Editing a nanobody against an Acinetobacter hydrolase

The target is an alpha/beta fold hydrolase from Acinetobacter, possibly just one domain of it.

Target sequence: YSPAISAASGIDIQNVLQQERAWAGLQTKHLKVGDIEWVYSESGNSSKPTIILIHGLAGSRDNWNRVAYNLTPYYHVIIPDLPAHGDTKIPNDFDLSIPNLTEKLRRFAEAGHFEKNVHIAGHSMGGALALL

The site spans helical target residues such as W64, V67 and N70, strand residues such as I51, H119 and A121, and loop residues such as H55, Y74, Y75 and H123. The binder is a 116-residue nanobody, numbered sequentially rather than by an antibody scheme.

Starting nanobody: EVQLVESGGGQVETGGSLRLSCQASGSVSGIDLMAWFRQRPGKEREFVATIFVANGATTYGSSVKGRFTISRDNAKSTVYLQMNSLKPEDTAVYYCYAVISYSDSWGQGTQVTVSS

Predicted starting complex, target first:
């Protein structure tokens, strides 16, 4: 079951997204890494294999909620909002180039201790970042 | 839309082997991962194995690690599950699963029966 409201209504998007995260088994977490306060969804812990799901441009961590529903019972699921997307804010003059985003994502994964047995998947540009 | 079709199920004696296949078709560009799940009689669906398309990495459920191997044909959107040293508790319907973009798909399942 996925809340159809999140796709159709838009009346209270933030409340609908919160419900969809909860339905998928995800909790909102924060992690400061350098000058970025990352916001990400998480379910489980390192006792399960870790998968990081990376959204594409114009997206957010919530693009993955429906897929996450089937993964969170079995994986340690991590879904960050990329810098300048969703709830992850950036300082002024932040470099949004692919090389910088890739480096910041690597730093995020290191800071969160997601280095071992980690698998990264991504959509569109997020897929390119996952390969880099 | 991705359609998944499993094959290779059947009946085998304890200690035997089977190889399951799952063929993905339709809009198969951009599959991120493929996996096998199973549902044993009277139990909830459980994870068996995953293969990640980008780097070929694999993960396994604890009850099958060392006995089952997931693999993928690089030229095809086909995933395999080699099941060795089968036990009666491996009796289940085995489901193929795929993640593509922000969507996922399930196969219809194939029955595996392990007799004593």
């Amino acid at each position: 079951y996925s809340p159809a409201i999140s796709a159709a209504s838009g009346i209270d998007i933030q409340n609908v997204l919160q419900q969809e995260r909860a339905w998928a088994g995800l909790q909102t977490k924060h992690l400061k890494v350098g000058d970025i306060e990352w916001v990400y969804s998480e379910s489980g812990n390192s006792s399960k294999p870790t998968i990081i799901l990376i959204h594409g441009l114009a997206g957010s961590r919530d693009n993955w909620n429906r897929v996450a529903y089937n993964l969170t019972p079995y994986y340690h699921v991590i879904i960050p909002d990329l810098p300048a997307h969703g709830d992850t804010k950036i300082p002024n003059d932040f470099d949004l180039s692919i090389p910088n985003l890739t480096e910041k994502l690597r730093r995020f994964a290191e800071a969160g201790h997601f280095e071992k047995n980690v698998h990264i998947a991504g959509h569109s540009m997020g897929g390119a970042l996952a390969l880099l | 839309e991705v359609q998944l079709v499993e094959s290779g199920g059947g009946q085998v004696e304890t200690g035997g082997s089977l190889r399951l296949s799952c063929q993905a078709s339709g809009s198969v560009s951009g599959i991120d991962l493929m996996a096998w799940f199973r549902q044993r009689p009277g139990k909830e669906r459980e994870f068996v194995a995953t293969i990640f398309v980008a780097n070929g990495a694999t993960t396994y459920g604890s009850s099958v690690k060392g006995r089952f191997t997931i693999s993928r044909d690089n030229a095809k959107s086909t995933v395999y599950l080699q099941m060795n040293s089968l036990k009666p508790e491996d009796t289940a319907v085995y489901y193929c699963y795929a993640v593509i973009s922000y969507s996922d798909s399930w196969g219809q399942g194939t029955q595996v029966t392990v007799s004593s």

All structures and effects of edits described here are computed, not measured. Each design is compared with the template, the best design so far, and edits are always to the nanobody.

What happens when F52L in CDR2 is combined with Y102Q in CDR3? Prediction: affinity is much lower. L52 trades the phenylalanine's contacts with target I51 and H119 for target I120. Q102 still reaches target N63, W64 and H123, but loses H55 and the hydrogen bond to the G56 backbone. Either edit could be responsible.

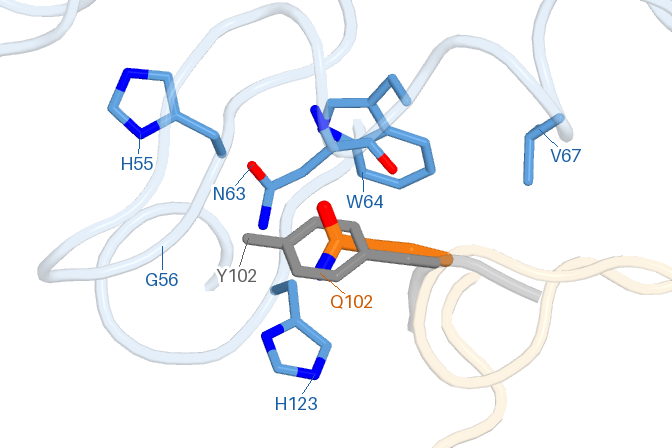
Y102Q near target H55, G56, N63 and W64, with the old side chain gray, the new one orange and target residues blue. Only one of the repeated predictions is pictured each time, with dashes for its possible hydrogen bonds; the text follows the consensus of the predictions, so the two can differ.

Does G30S in CDR1 make a difference? Prediction: the edit is neutral. Neither glycine nor serine keeps steady contact with the target, and the template stays as it is.

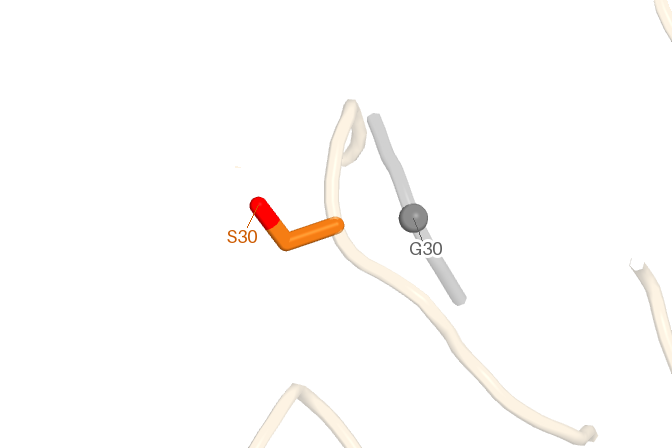
G30S, with no target residue close enough to draw.

How does F52L fare alone? Prediction: it greatly weakens binding. The ring that lay against target I51 and H119 is gone, and no reliable binding position emerges. Leucine is also hydrophobic, so that property alone seems insufficient here.

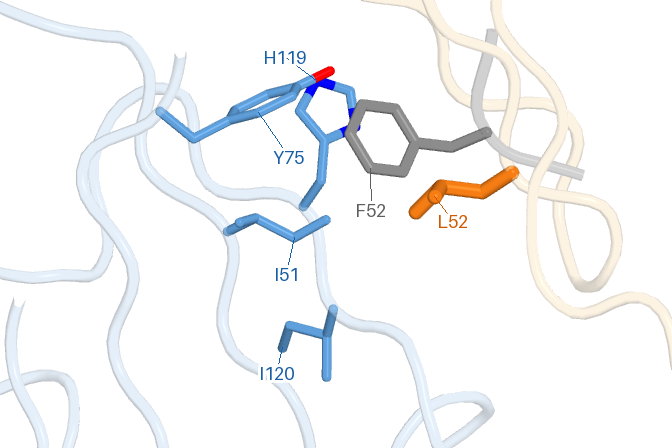
F52L near target I51, H119 and I120.

What about D32I in CDR1 with F52Y? Prediction: the pair is unfavorable. I32 touches target A121 just as the aspartate did, while Y52 keeps target H119 but loses I51. The added hydroxyl may shift the ring, though removing the charge at 32 could also matter.

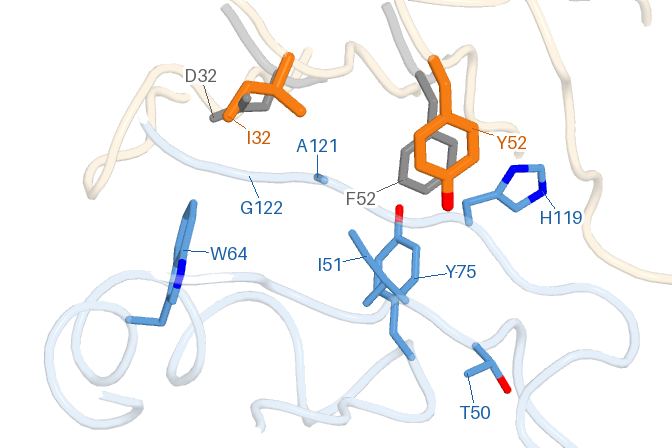
F52Y and D32I near target I51, H119 and A121.

Suppose F52L is paired with A54M, also in CDR2? Prediction: this design binds worse. L52 contacts target H119 and I120 but not I51. Where alanine grazed target L131, the longer methionine reaches target G127. The loss is milder than with F52L alone, so M54 may partly compensate.

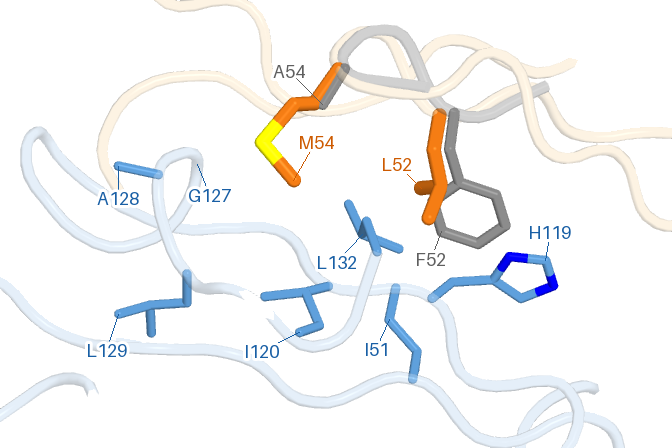
F52L and A54M near target H119, I120 and G127.

What do D32E and F52T do together? Prediction: they strengthen binding, and this design becomes the template. Glutamate keeps the negative charge and reaches farther, touching target G122 as well as A121. T52 replaces the ring's contacts with a hydrogen bond to target H119. Nanobody L33 now meets target I51, and nanobody T50 meets H119, perhaps because the smaller side chain lets them approach. The credit cannot be divided between the edits.

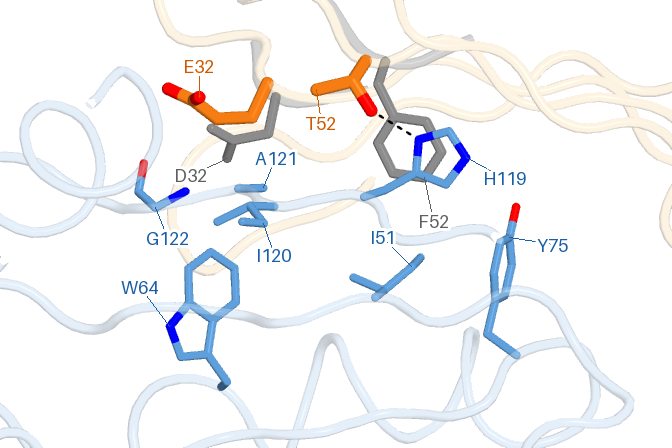
F52T and D32E near target I51, H119, A121 and G122.

How does S101L in CDR3 compare? Prediction: affinity is higher, so L101 is carried forward. Serine's hydrogen bond to target H123 disappears, as does nanobody Y102's contact with that histidine, but leucine rests against both H123 and target W64. Covering the tryptophan with a nonpolar side chain probably outweighs those losses.

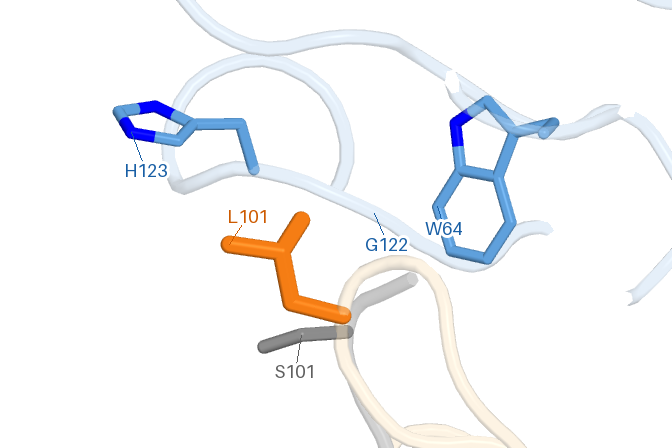
S101L near target W64, G122 and H123.

What follows from A57G in CDR2? Prediction: the edit is deleterious. Alanine only brushes target V118 and H119, and glycine brushes just H119. So small a contact change explains little, but glycine's flexibility may loosen the loop.

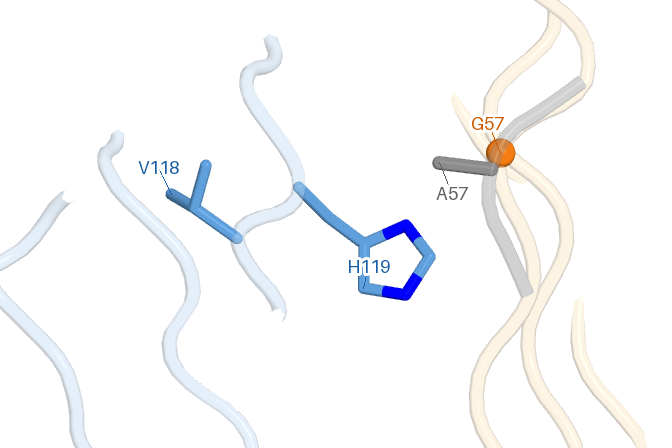
A57G near target V118 and H119.

And T52P? Prediction: the design binds far worse. Proline touches target H119 but has no hydroxyl to bond with it, and nanobody L33 loses target I51. The missing bond and proline's constraint on the backbone are both plausible causes.

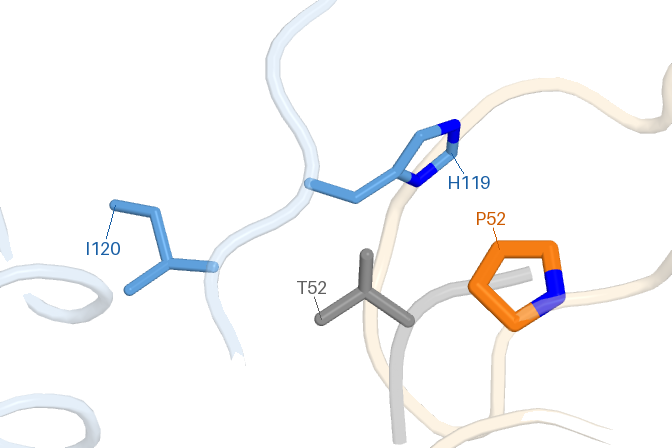
T52P near target H119 and I120.

What is the effect of L33I in CDR1 with N55F in CDR2? Prediction: the combination is highly unfavorable. In the template, L33 lies against target I51 and H119, while nanobody N55 has no steady partner. The edited nanobody finds no dependable placement, so contacts cannot show which edit matters.

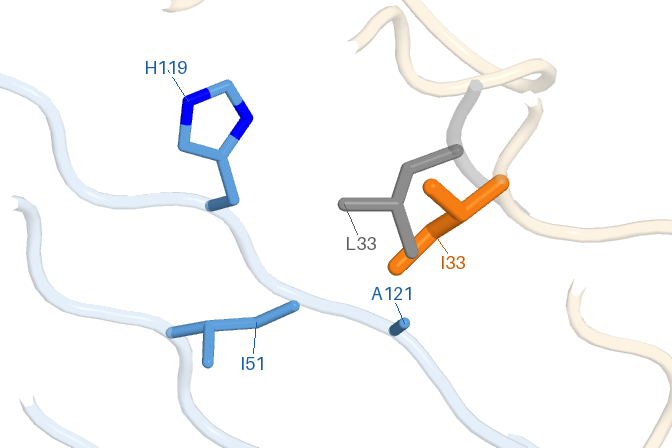
L33I near target I51, H119 and A121.

How do L101M and Y102W perform? Prediction: they sharply weaken binding. M101 loses target H123 and only skims W64. W102 makes glancing contact with target N63, W64 and V67, giving up H55 and the bond to G56. Framework F47 also loses target Y74. The larger ring may not fit where tyrosine does, although methionine could contribute.

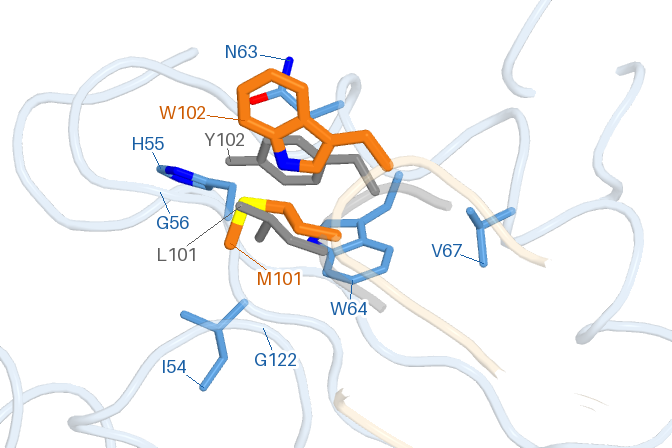
Y102W and L101M near target H55, G56, N63 and W64.

What if the same positions become L101V and Y102H? Prediction: affinity is far lower. The shorter valine keeps target H123 but not W64. Histidine keeps target N63 and W64 but loses H55 and the G56 bond, and nanobody T50 no longer rests on target Y75. Both new side chains may lack the necessary reach.

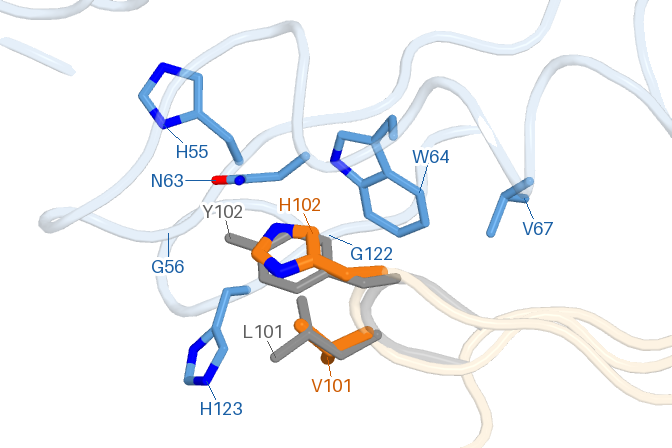
Y102H and L101V near target H55, G56, W64 and H123.

Where does E32T with I51Q in CDR2 lead? Prediction: the pair is strongly deleterious. T32 retains target A121 but loses G122, including the glutamate's hydrogen bond to its backbone. Nanobody position 51 goes from faint contact with target H119 to no steady contact, and neighboring T52 now touches H119 without bonding to it. Either lost bond could matter, as could a polar residue at a position that often faces the nanobody's core.

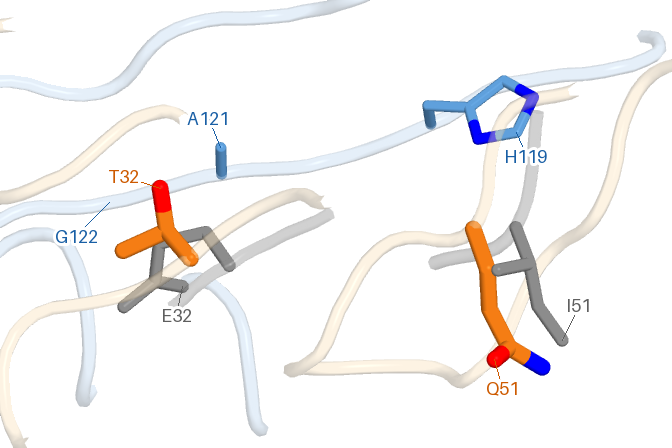
E32T and I51Q near target H119, A121 and G122.

How about L33I with T52I? Prediction: this design binds much worse. I33 contacts target A121 instead of I51 and H119. I52 branches like threonine and touches target H119, but its side chain cannot hydrogen bond. This fits a role for the hydroxyl, though the shift at 33 may matter as much.

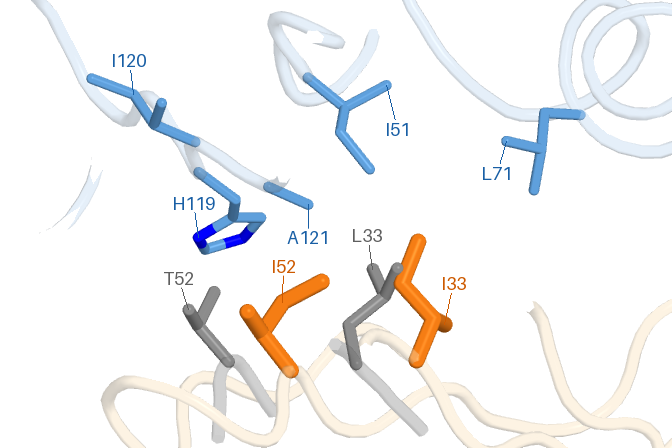
L33I and T52I near target I51, H119 and A121.

What comes of G30S together with I100L in CDR3? Prediction: the pair is beneficial, and both edits enter the template. S30 has no steady target contact, and L100 grazes target W64 just as isoleucine did, so contacts do not explain the gain. G30S alone was neutral on an earlier template, which points tentatively to I100L.

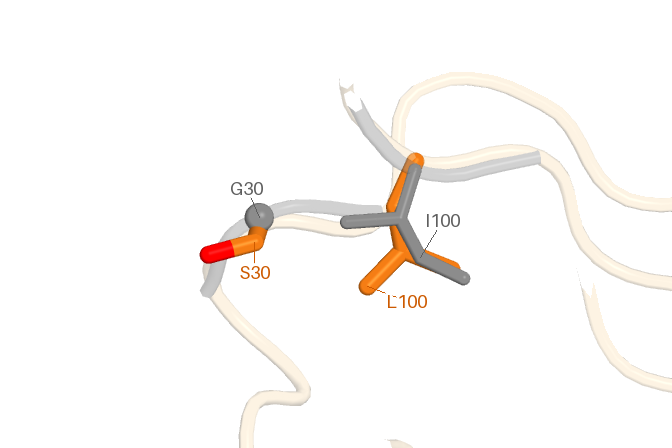
I100L and G30S, with no target residue close enough to draw.

What does Y102V do? Prediction: it greatly weakens binding. Valine stays against target N63 and W64 but loses H55 and the bond to the G56 backbone. Every replacement tried at 102 loses these same interactions, and this single edit suggests that tyrosine's reach and hydroxyl are important.

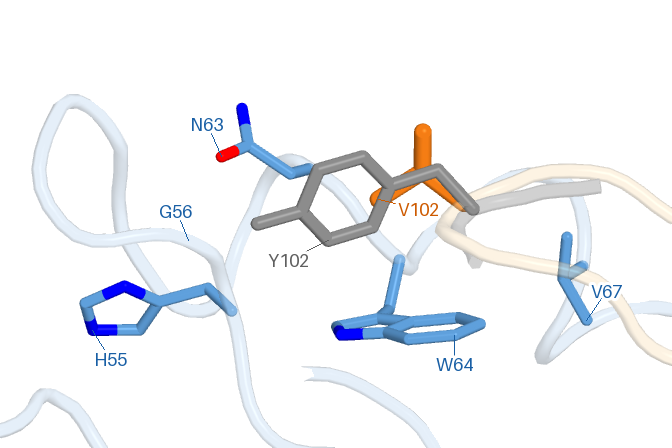
Y102V near target H55, G56, N63 and W64.

The best design overall carries G30S, D32E, F52T, I100L and S101L. It is predicted to bind far better than the starting nanobody, with a confidently modelled interface.

Final nanobody: EVQLVESGGGQVETGGSLRLSCQASGSVSSIELMAWFRQRPGKEREFVATITVANGATTYGSSVKGRFTISRDNAKSTVYLQMNSLKPEDTAVYYCYAVLLYSDSWGQGTQVTVSS

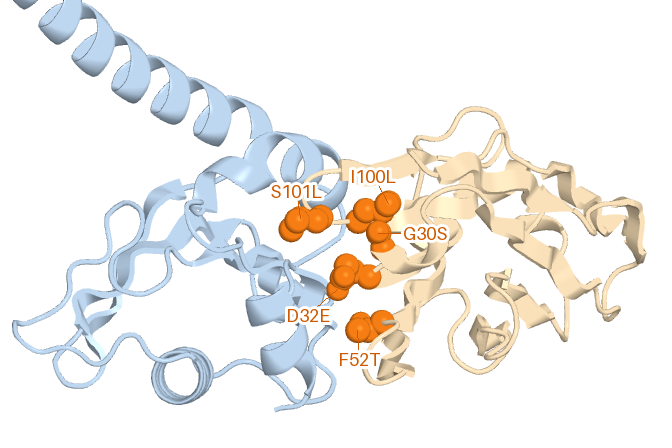
The final complex, with the target pale blue, the nanobody pale orange and side chains that differ from the start as orange spheres.

What does this target want from a binder? In CDR3, the predictions favor tyrosine at 102, reaching target H55 and bonding to the G56 backbone, and leucine at 101, covering target W64 and H123. Along the target strand, they favor a small hydroxyl-bearing threonine at 52 to bond with H119, together with glutamate at 32 beside A121 and leucine at 33. They also favor keeping alanine at 57 and, less certainly, leucine at 100.

The rest of the modelled interface was never edited, so its preferences are untested. Nanobody F37, R45, F47 and T50 gather around target Y74 and Y75, and T59 meets target P49 and H119. Nanobody Y97, V99 and D104 cover the target helix around V67 and N70.

The predictions argue most directly against valine at 102, leucine or proline at 52, and glycine at 57. Designs with other replacements at 102, isoleucine at 33, or E32T with I51Q are also predicted to bind much worse, though each carried two edits.